# Minibinder mutations against RNA polymerase subunit omega

The target was the omega subunit of DNA-directed RNA polymerase from a Nitrospinota bacterium, and the binder was a helical miniprotein of 77 residues.

Target sequence: MSSNLEEEYSDEDISVVETVEVIDKDREDIDINIFNQEYEKIKTDYKTKPFLTKYERTRVLSERTQQLANGSISFLKNPEAYHNIYEIAIQELRQKKIPFIIKRSFSSNNFELWKLEDLLII

Starting binder: NLLYNFLEMKEEAKDLVKQFMKLKKKMGDKVTESDIESFIDMVKEKIEEDVEEGLYTEEQAEELIKYFEKLLEEALQ

Backbone model:
Amino acid sequence: MSSNLEEEYSDEDISVVETVEVIDKDREDIDINIFNQEYEKIKTDYKTKPFLTKYERTRVLSERTQQLANGSISFLKNPEAYHNIYEIAIQELRQKKIPFIIKRSFSSNNFELWKLEDLLII
Amino acid sequence: NLLYNFLEMKEEAKDLVKQFMKLKKKMGDKVTESDIESFIDMVKEKIEEDVEEGLYTEEQAEELIKYFEKLLEEALQ
């Protein structure tokens, strides 16, 4: 007799994420060429779900809003149509124009790097 | 306006299903039944939160969930 127990545990193979970091891909701690080459191959072995979490969304918007407040140019075609820089950041996120990478760490040496553009935002 | 928010969420549901199917195509077998269930649960949670915030009514939320599930079912065929 098969058991529903196996179905209840299907999601438990996912490693517990200890910390989340938001990385602007223009930072020197990531070699973009190596990252792009490795990412497409290793993405198929990823353990975490392909959804942007509420915490990650908050972290992305906070960092992007700070960048805009410091004078960064918006990626939107018509940013002046919005009330404030927070609304601009939200629209940039919805349009998948923010070039960020989400680092999900399970331990100091065990992590996943997700392109923000590849995460579903709900 | 309740009607405006309801119609906006219907458009959002279409966009979310399109985005999910694009992800599924890119990742192939990595997108599991569990991921489909998680997607559905997250959309339902957002709709419930919208009701708590007064964006639309419980009756509208039920219609939105049915609409979303129909869209997803059709896309997954």

The target's site included a loop running from Lys49 to Leu52 and the hydrophobic tail ending in Ile122, bordered by charged residues such as Lys43, Lys54, Arg94 and Asp118. The binder faced it with its first and second helices.

All structures and binding outcomes here were estimated by computation, and none was measured. Each design was made from the incumbent, the best design up to that point, and compared with it. Mutated positions are always the binder's.

## Ser38 to Asn, Val43 to Leu

Introduced into the starting binder, asparagine in place of Ser38 and leucine in place of Val43 produced a predicted loss in binding. On the second helix, Ser38 had rested against the target's Lys49 and Phe51, and Val43 against its Ile122. The mutant could not be placed on the target with confidence. Both replacements were larger and may have crowded the interface, but their effects could not be separated.

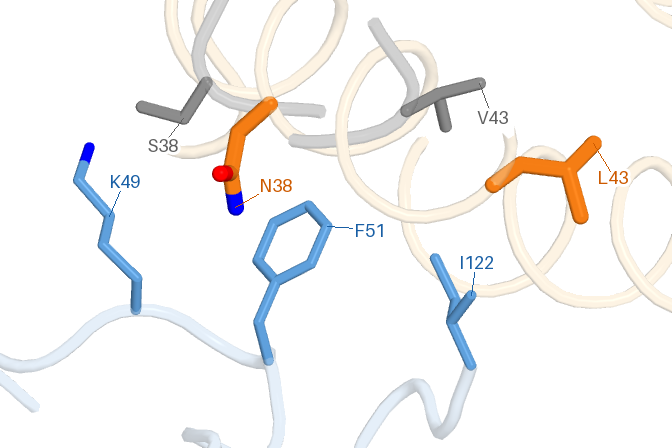
Asparagine in place of Ser38 and leucine in place of Val43, with old side chains gray, new ones orange and the target's Lys49, Phe51 and Ile122 blue. In every panel, a dashed line is a polar contact in that particular model; the text goes by what most predictions agree on, which may be fewer bonds.

## Leu16 to Phe

With phenylalanine in place of Leu16, the target was expected to be held more tightly. Both side chains reached from the first helix to the target's Ile122, and the broader aromatic ring probably covered it better. The binder's Gln19 also gained a hydrogen bond to the backbone of target Ile121, while its Val43 lost steady contact with Ile122. This design became the incumbent.

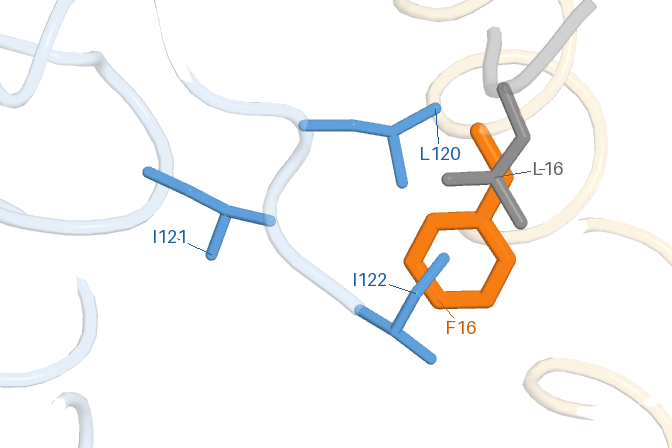
Phenylalanine in place of Leu16, with the target's Leu120, Ile121 and Ile122.

## Lys26 to His, Phe39 to Tyr

In the model, histidine in place of Lys26 and tyrosine in place of Phe39 appeared to leave the binder far worse at binding. Lys26, on the first helix, had formed a salt bridge with the target's Asp118 while lying near the like-charged target Lys43. Phe39, on the second, had nestled against the target's Leu120 and Ile122. No reliable complex emerged. A hydroxyl pushed among those hydrophobic side chains could be costly, though the histidine may also have contributed.

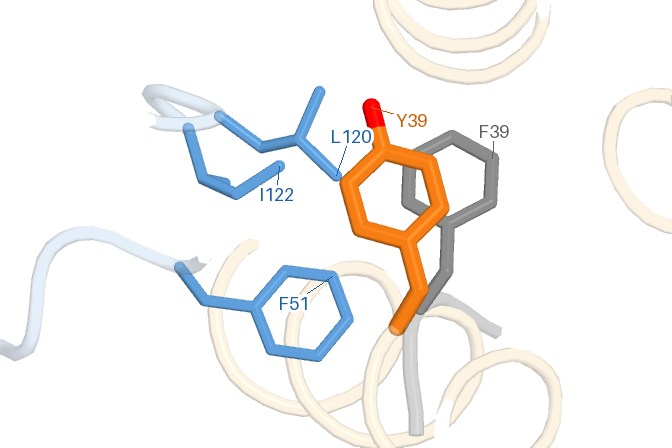
Tyrosine in place of Phe39, with the target's Phe51, Leu120 and Ile122.

## Leu71 to Val

Valine in place of Leu71 produced no net change in predicted binding. Neither residue, on the third helix, made lasting contact with the target, which probably explained the indifference. The incumbent kept leucine.

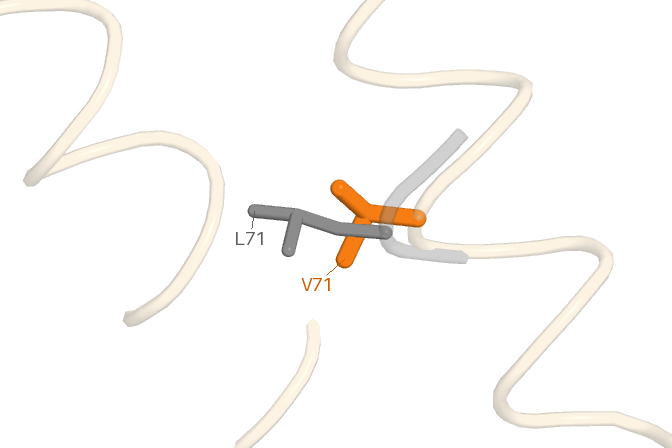
Valine in place of Leu71, with no target residue close enough to draw.

## Gln19 to Leu

With leucine in place of Gln19, the predicted hold on the target was far weaker. From the first helix, the glutamine had hydrogen-bonded to the target's Lys96 and the backbone of its Ile121, while leaning on its Leu120. The mutant's position on the target was uncertain. Leucine offers hydrophobic surface but no side-chain hydrogen bonds, so the result suggested that the amide helped fix the target's tail in place.

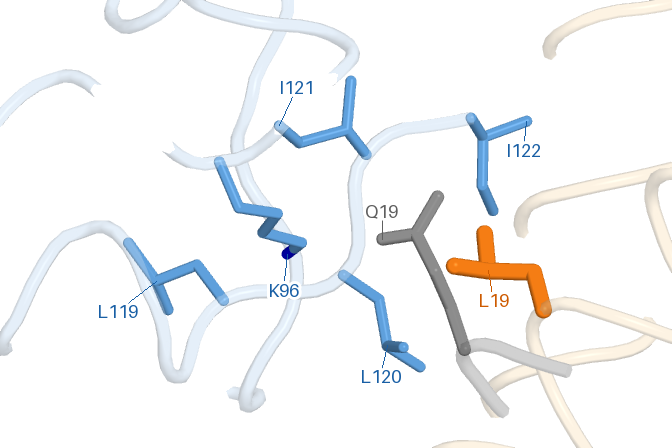
Leucine in place of Gln19, with the target's Lys96 and Leu119 through Ile122.

## Met42 to Trp, Glu49 to Trp

Tryptophan in place of both Met42 and Glu49 left the modelled binder much worse at binding. On the second helix, Met42 had touched the target's Phe51 and Ile122, and Glu49 had paired with its Lys54. No convincing arrangement was found for the mutant. A rigid indole may not have fitted where flexible methionine did, and the other mutation removed a complementary charge; either could have been responsible.

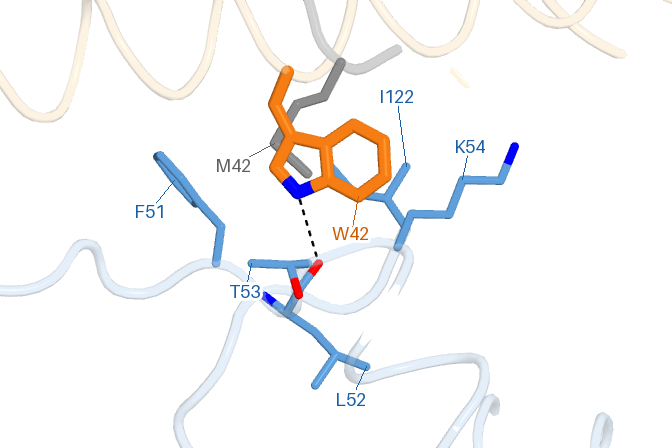
Tryptophan in place of Met42, with the target's Phe51 through Lys54 and Ile122.

## Ser34 to Asn

Introduced into the incumbent, asparagine in place of Ser34 made no appreciable difference to computed binding. The serine, early in the second helix, had hydrogen-bonded to the target's Lys49, which asparagine only grazed. That bond therefore seemed dispensable. Serine stayed.

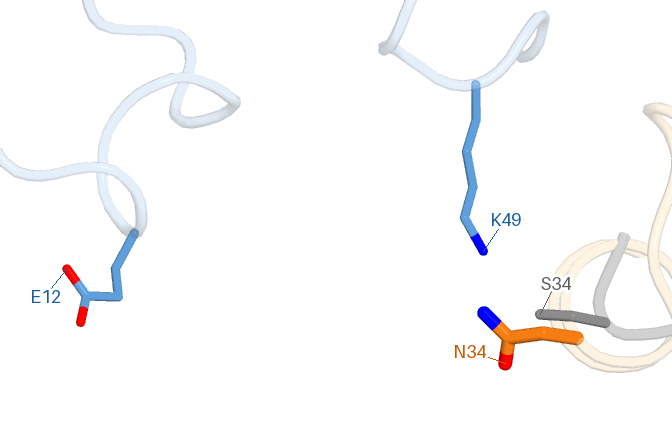
Asparagine in place of Ser34, with the target's Glu12 and Lys49.

## Phe39 to Arg

With arginine in place of Phe39, the target was predicted to be held far more weakly. The second helix lost the ring that had lain against the target's Leu120 and Ile122, and the complex could no longer be modelled reliably. Burying a charge among aliphatic side chains is expensive, and this single mutation suggested that the position needed a nonpolar residue.

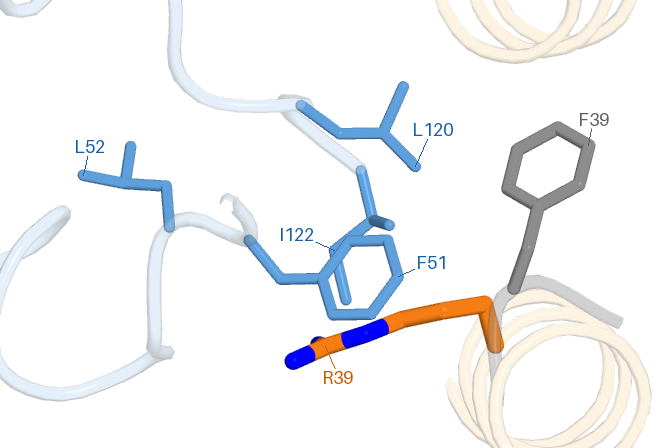
Arginine in place of Phe39, with the target's Phe51, Leu52, Leu120 and Ile122.

## Ser34 to Glu, Lys46 to Ala

In the model, glutamate in place of Ser34 and alanine in place of Lys46 appeared to impair binding severely. Along the second helix, Ser34 had hydrogen-bonded to the target's Lys49, and Lys46 had lain against its Ile122. The mutant had no dependable placement. Since the serine's bond had already seemed expendable, likelier causes were the new negative charge or the loss of lysine's long carbon chain beside the tail.

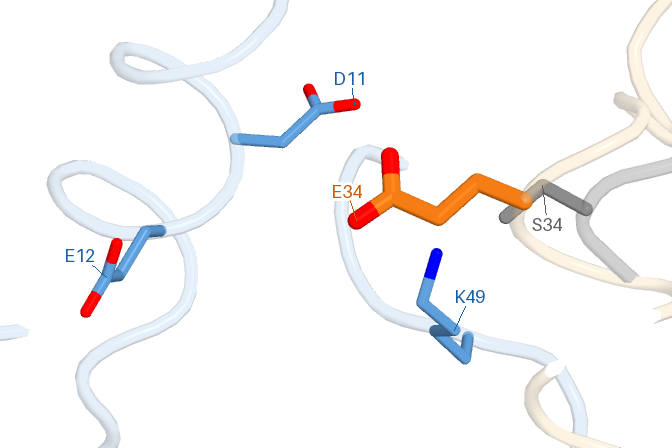
Glutamate in place of Ser34, with the target's Asp11, Glu12 and Lys49.

## Asp35 to Asn, Val43 to Ala

Asparagine in place of Asp35, together with alanine in place of Val43, produced a large predicted loss in binding. Both sat on the second helix, where Asp35 had formed a salt bridge with the target's Lys49 and Val43 had only brushed its Ile122. How the mutant would sit was unresolved. Neutralizing the aspartate may have mattered, but trimming the valine could also have loosened the binder's own packing.

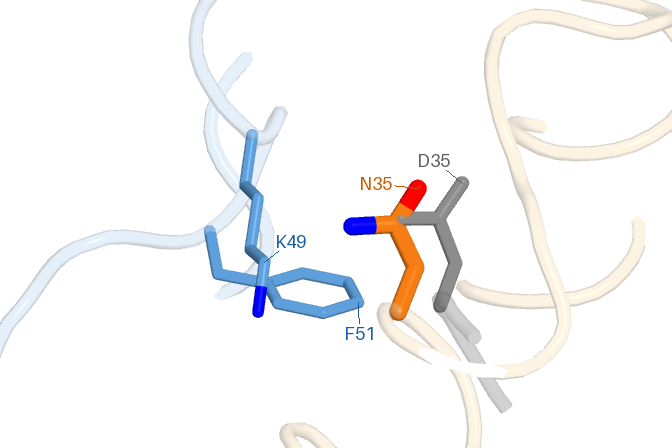
Asparagine in place of Asp35, with the target's Lys49 and Phe51.

## Met27 to Tyr, Ser38 to Thr

With tyrosine in place of Met27 and threonine in place of Ser38, a tighter hold on the target was expected. Late in the first helix, methionine had touched the target's Pro50, whereas tyrosine lay against its Lys43 and hydrogen-bonded to it. Threonine kept serine's contact with target Phe51 from the second helix. The binder's Leu23 gained contact with the target's Phe51 and Leu120, while its Ser34 lost the bond to target Lys49.

Tyrosine's combination of ring and hydroxyl plausibly suited a lysine, which is both aliphatic and polar, but neither mutation was tried alone. Both entered the incumbent.

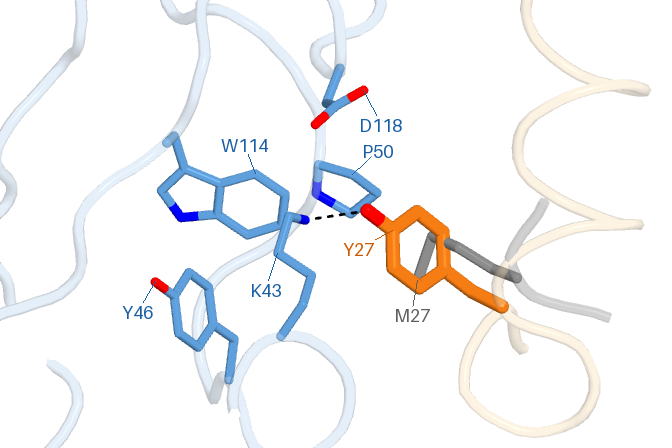
Tyrosine in place of Met27, with the target's Lys43, Tyr46, Pro50, Trp114 and Asp118.

## Phe16 to Val, Asp35 to Tyr

Valine in place of Phe16 and tyrosine in place of Asp35 appeared to leave the modelled binder worse at binding. Valine, on the first helix, fell short of the target's Ile122, which phenylalanine had reached. Tyrosine, on the second, traded the salt bridge with target Lys49 for packing along that residue, Pro50 and Phe51.

The binder's Lys30, Thr38 and Phe39 gained contacts with the target's Tyr46 backbone, Lys49 and Phe51, respectively. However, Gln19 lost its bond to the target's Ile121 backbone, and Tyr27 its packing against target Lys43. The gains along the loop apparently did not offset the losses.

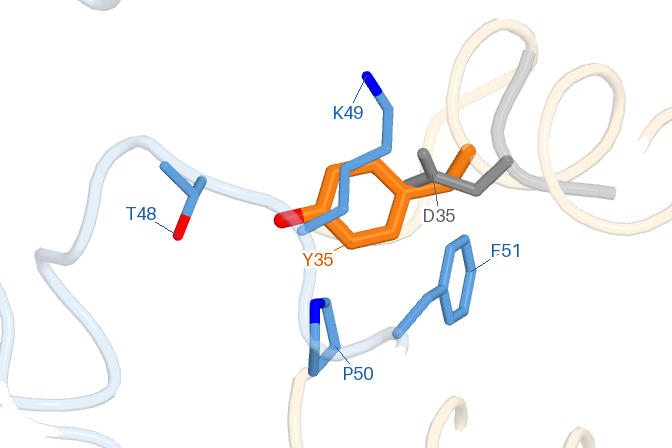
Tyrosine in place of Asp35, with the target's Thr48 through Phe51.

## Tyr67 to Phe

Phenylalanine in place of Tyr67 produced no net change in computed binding. With or without its hydroxyl, this third-helix ring had no persistent contact with the target. The mutation was not retained.

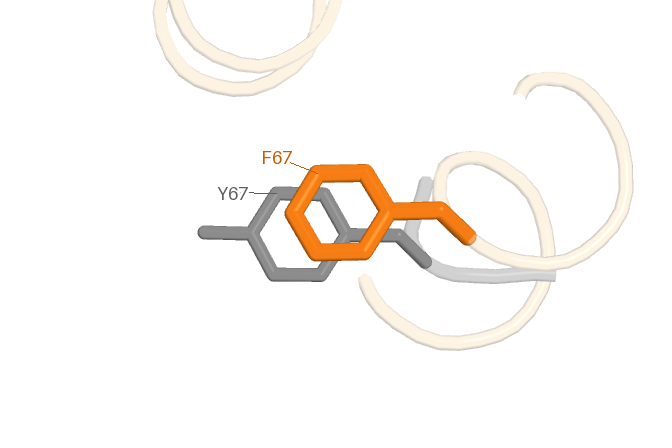
Phenylalanine in place of Tyr67, with no target residue within drawing range.

## Glu73 to Asp

With aspartate in place of Glu73, the target was expected to be held about equally tightly. The mutation shortened a third-helix side chain and preserved its charge, and neither version engaged the target. Glutamate remained.

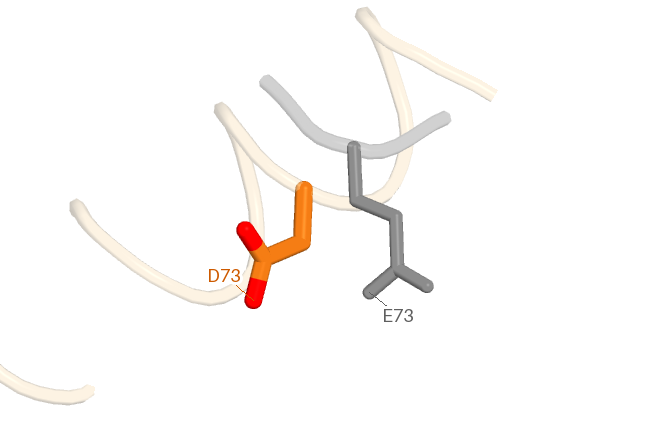
Aspartate in place of Glu73, with no target residue near enough to show.

## Asn1 to Ser

In the model, serine in place of Asn1 left the binder no better or worse at binding. Both small polar residues, at the amino terminus, lacked a steady partner on the target. The incumbent was unchanged.

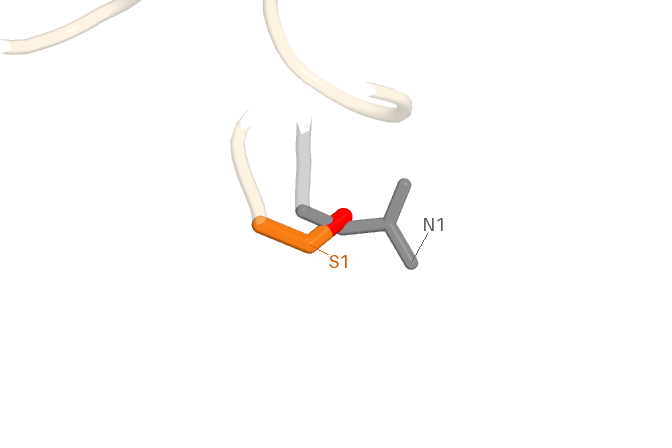
Serine in place of Asn1, with no target residue close enough to appear.

## Glu12 to Arg, Phe39 to Tyr

Introduced into the incumbent, arginine in place of Glu12 and tyrosine in place of Phe39 produced a steep fall in predicted binding. Glu12, on the first helix, had paired with the target's Arg94, while Phe39 had covered its Leu120 and Ile122. The mutant yielded no trustworthy complex. The charge reversal could have turned attraction into repulsion. Tyrosine at 39 had now featured in both this loss and an earlier one, which made it suspect without isolating its effect.

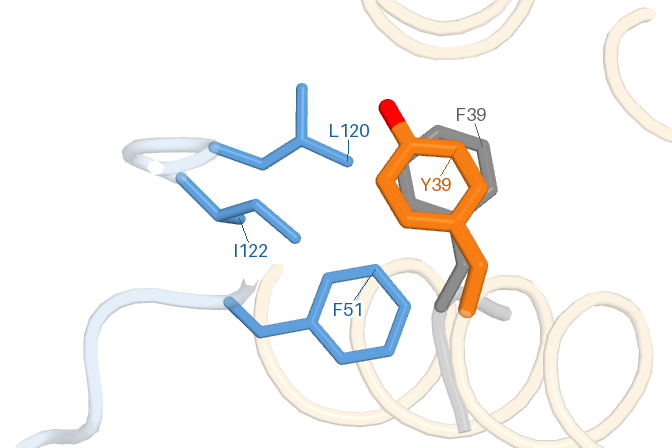
Tyrosine in place of Phe39, beside the target's Phe51, Leu120 and Ile122.

## Lys26 to Ile, Gln60 to Met

With isoleucine in place of Lys26 and methionine in place of Gln60, the predicted hold on the target was tighter. Position 26, on the first helix, gave up its salt bridge with the target's Asp118 and only skimmed its Lys43 and Thr44. Nearby, the binder's Tyr27 gained a hydrogen bond to the target's Lys43 backbone and contact with its Thr44, and the binder's Lys30 paired with target Asp45. Position 60, on the third helix, had no steady target contact in either form.

Removing a positive charge near the target's Lys43 may have let this end of the helix settle, although a contribution from methionine could not be excluded. Both mutations were carried forward.

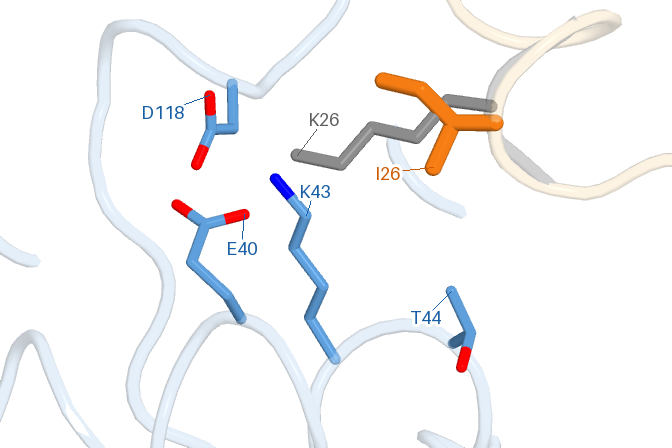
Isoleucine in place of Lys26, with the target's Glu40, Lys43, Thr44 and Asp118.

## Phe20 to Tyr, Glu45 to Asn

Tyrosine in place of Phe20 and asparagine in place of Glu45 appeared to make the modelled binder worse at binding. On the first helix, phenylalanine had touched the target's Phe51 and Leu120, but tyrosine kept only Leu120. On the second, asparagine lost glutamate's salt bridge with target Lys54. The binder's Asp35 gained contact with target Phe51, while Tyr27 lost its bond to the target's Lys43 backbone. Poorer hydrophobic packing, the missing charge or both could have explained the decline.

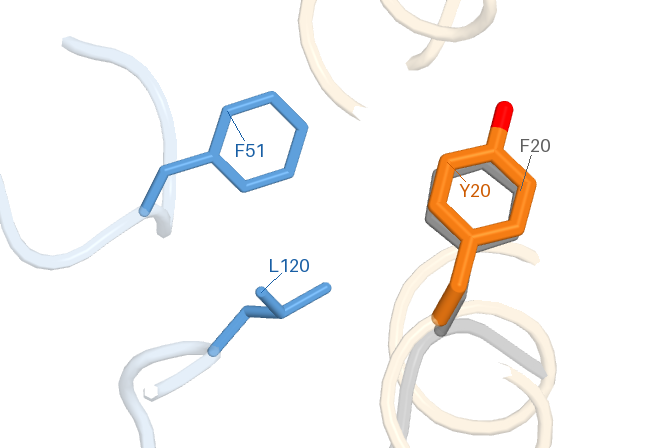
Tyrosine in place of Phe20, with the target's Phe51 and Leu120.

## Phe16 to Val

Introduced on its own, valine in place of Phe16 produced a predicted loss in binding. This time valine did reach the target's Ile122 from the first helix, as did the binder's Val43 from the second, so the contacts alone did not explain the result. Given that phenylalanine had also outperformed leucine, a larger hydrophobic surface seemed to be preferred here. The incumbent stood.

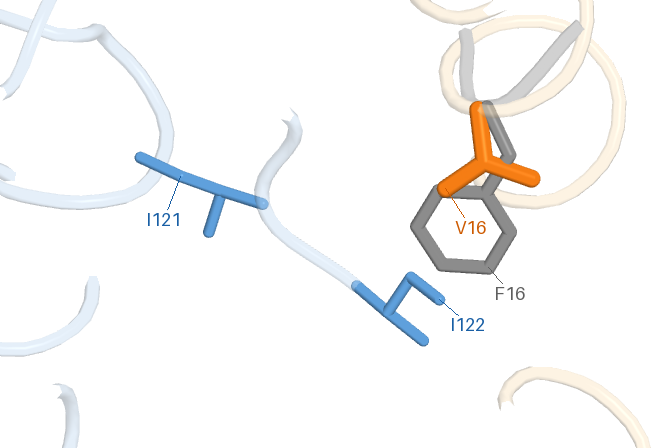
Valine in place of Phe16, with the target's Ile121 and Ile122.

## The best design and what the target favored

The best design carried phenylalanine in place of Leu16, isoleucine in place of Lys26, tyrosine in place of Met27, threonine in place of Ser38 and methionine in place of Gln60. It was predicted to bind far better than the starting binder, with a confidently modelled interface.

Best binder: NLLYNFLEMKEEAKDFVKQFMKLKKIYGDKVTESDIETFIDMVKEKIEEDVEEGLYTEEMAEELIKYFEKLLEEALQ

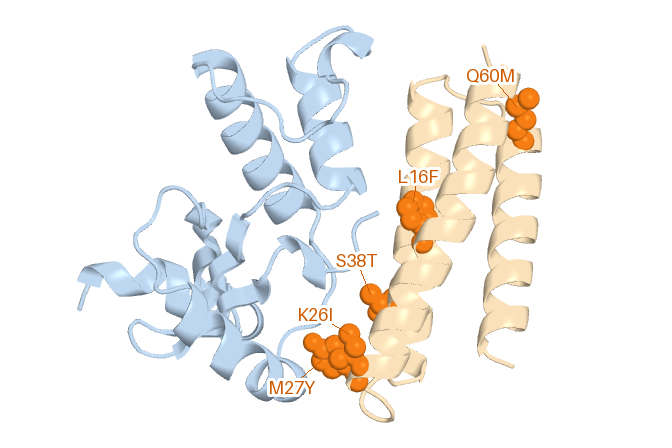
The whole final complex, with the target pale blue, the binder pale orange and side chains that differ from the start as orange spheres.

The predictions favored a hydrophobic center, with the binder's Phe16, Phe20, Leu23, Thr38, Phe39 and Met42 covering the target's Pro50, Phe51, Leu120 and Ile122, and the binder's Lys46 flanking Ile122. Single mutations gave the clearest guidance: a large aromatic at 16, a nonpolar ring rather than arginine at 39, and a hydrogen-bonding amide at 19 for the target's Lys96 and tail backbone.

Around that center, the favored design set acidic residues opposite the target's basic ones: Glu8 and Glu12 facing Arg94, Asp35 facing Lys49, and Glu45 and Glu49 facing Lys54. It also placed Tyr27, Lys30 and an uncharged Ile26 by the target's Lys43 to Asp45. Support for these choices came from paired mutations or modelled contacts and was less direct.

The predictions argued against shrinking position 16, making 19 hydrophobic or putting a positive charge at 39. More tentatively, they disfavored hydroxyls on the rings at 20 and 39, extra bulk at 42, truncation at 46 and loss of the acidic rim.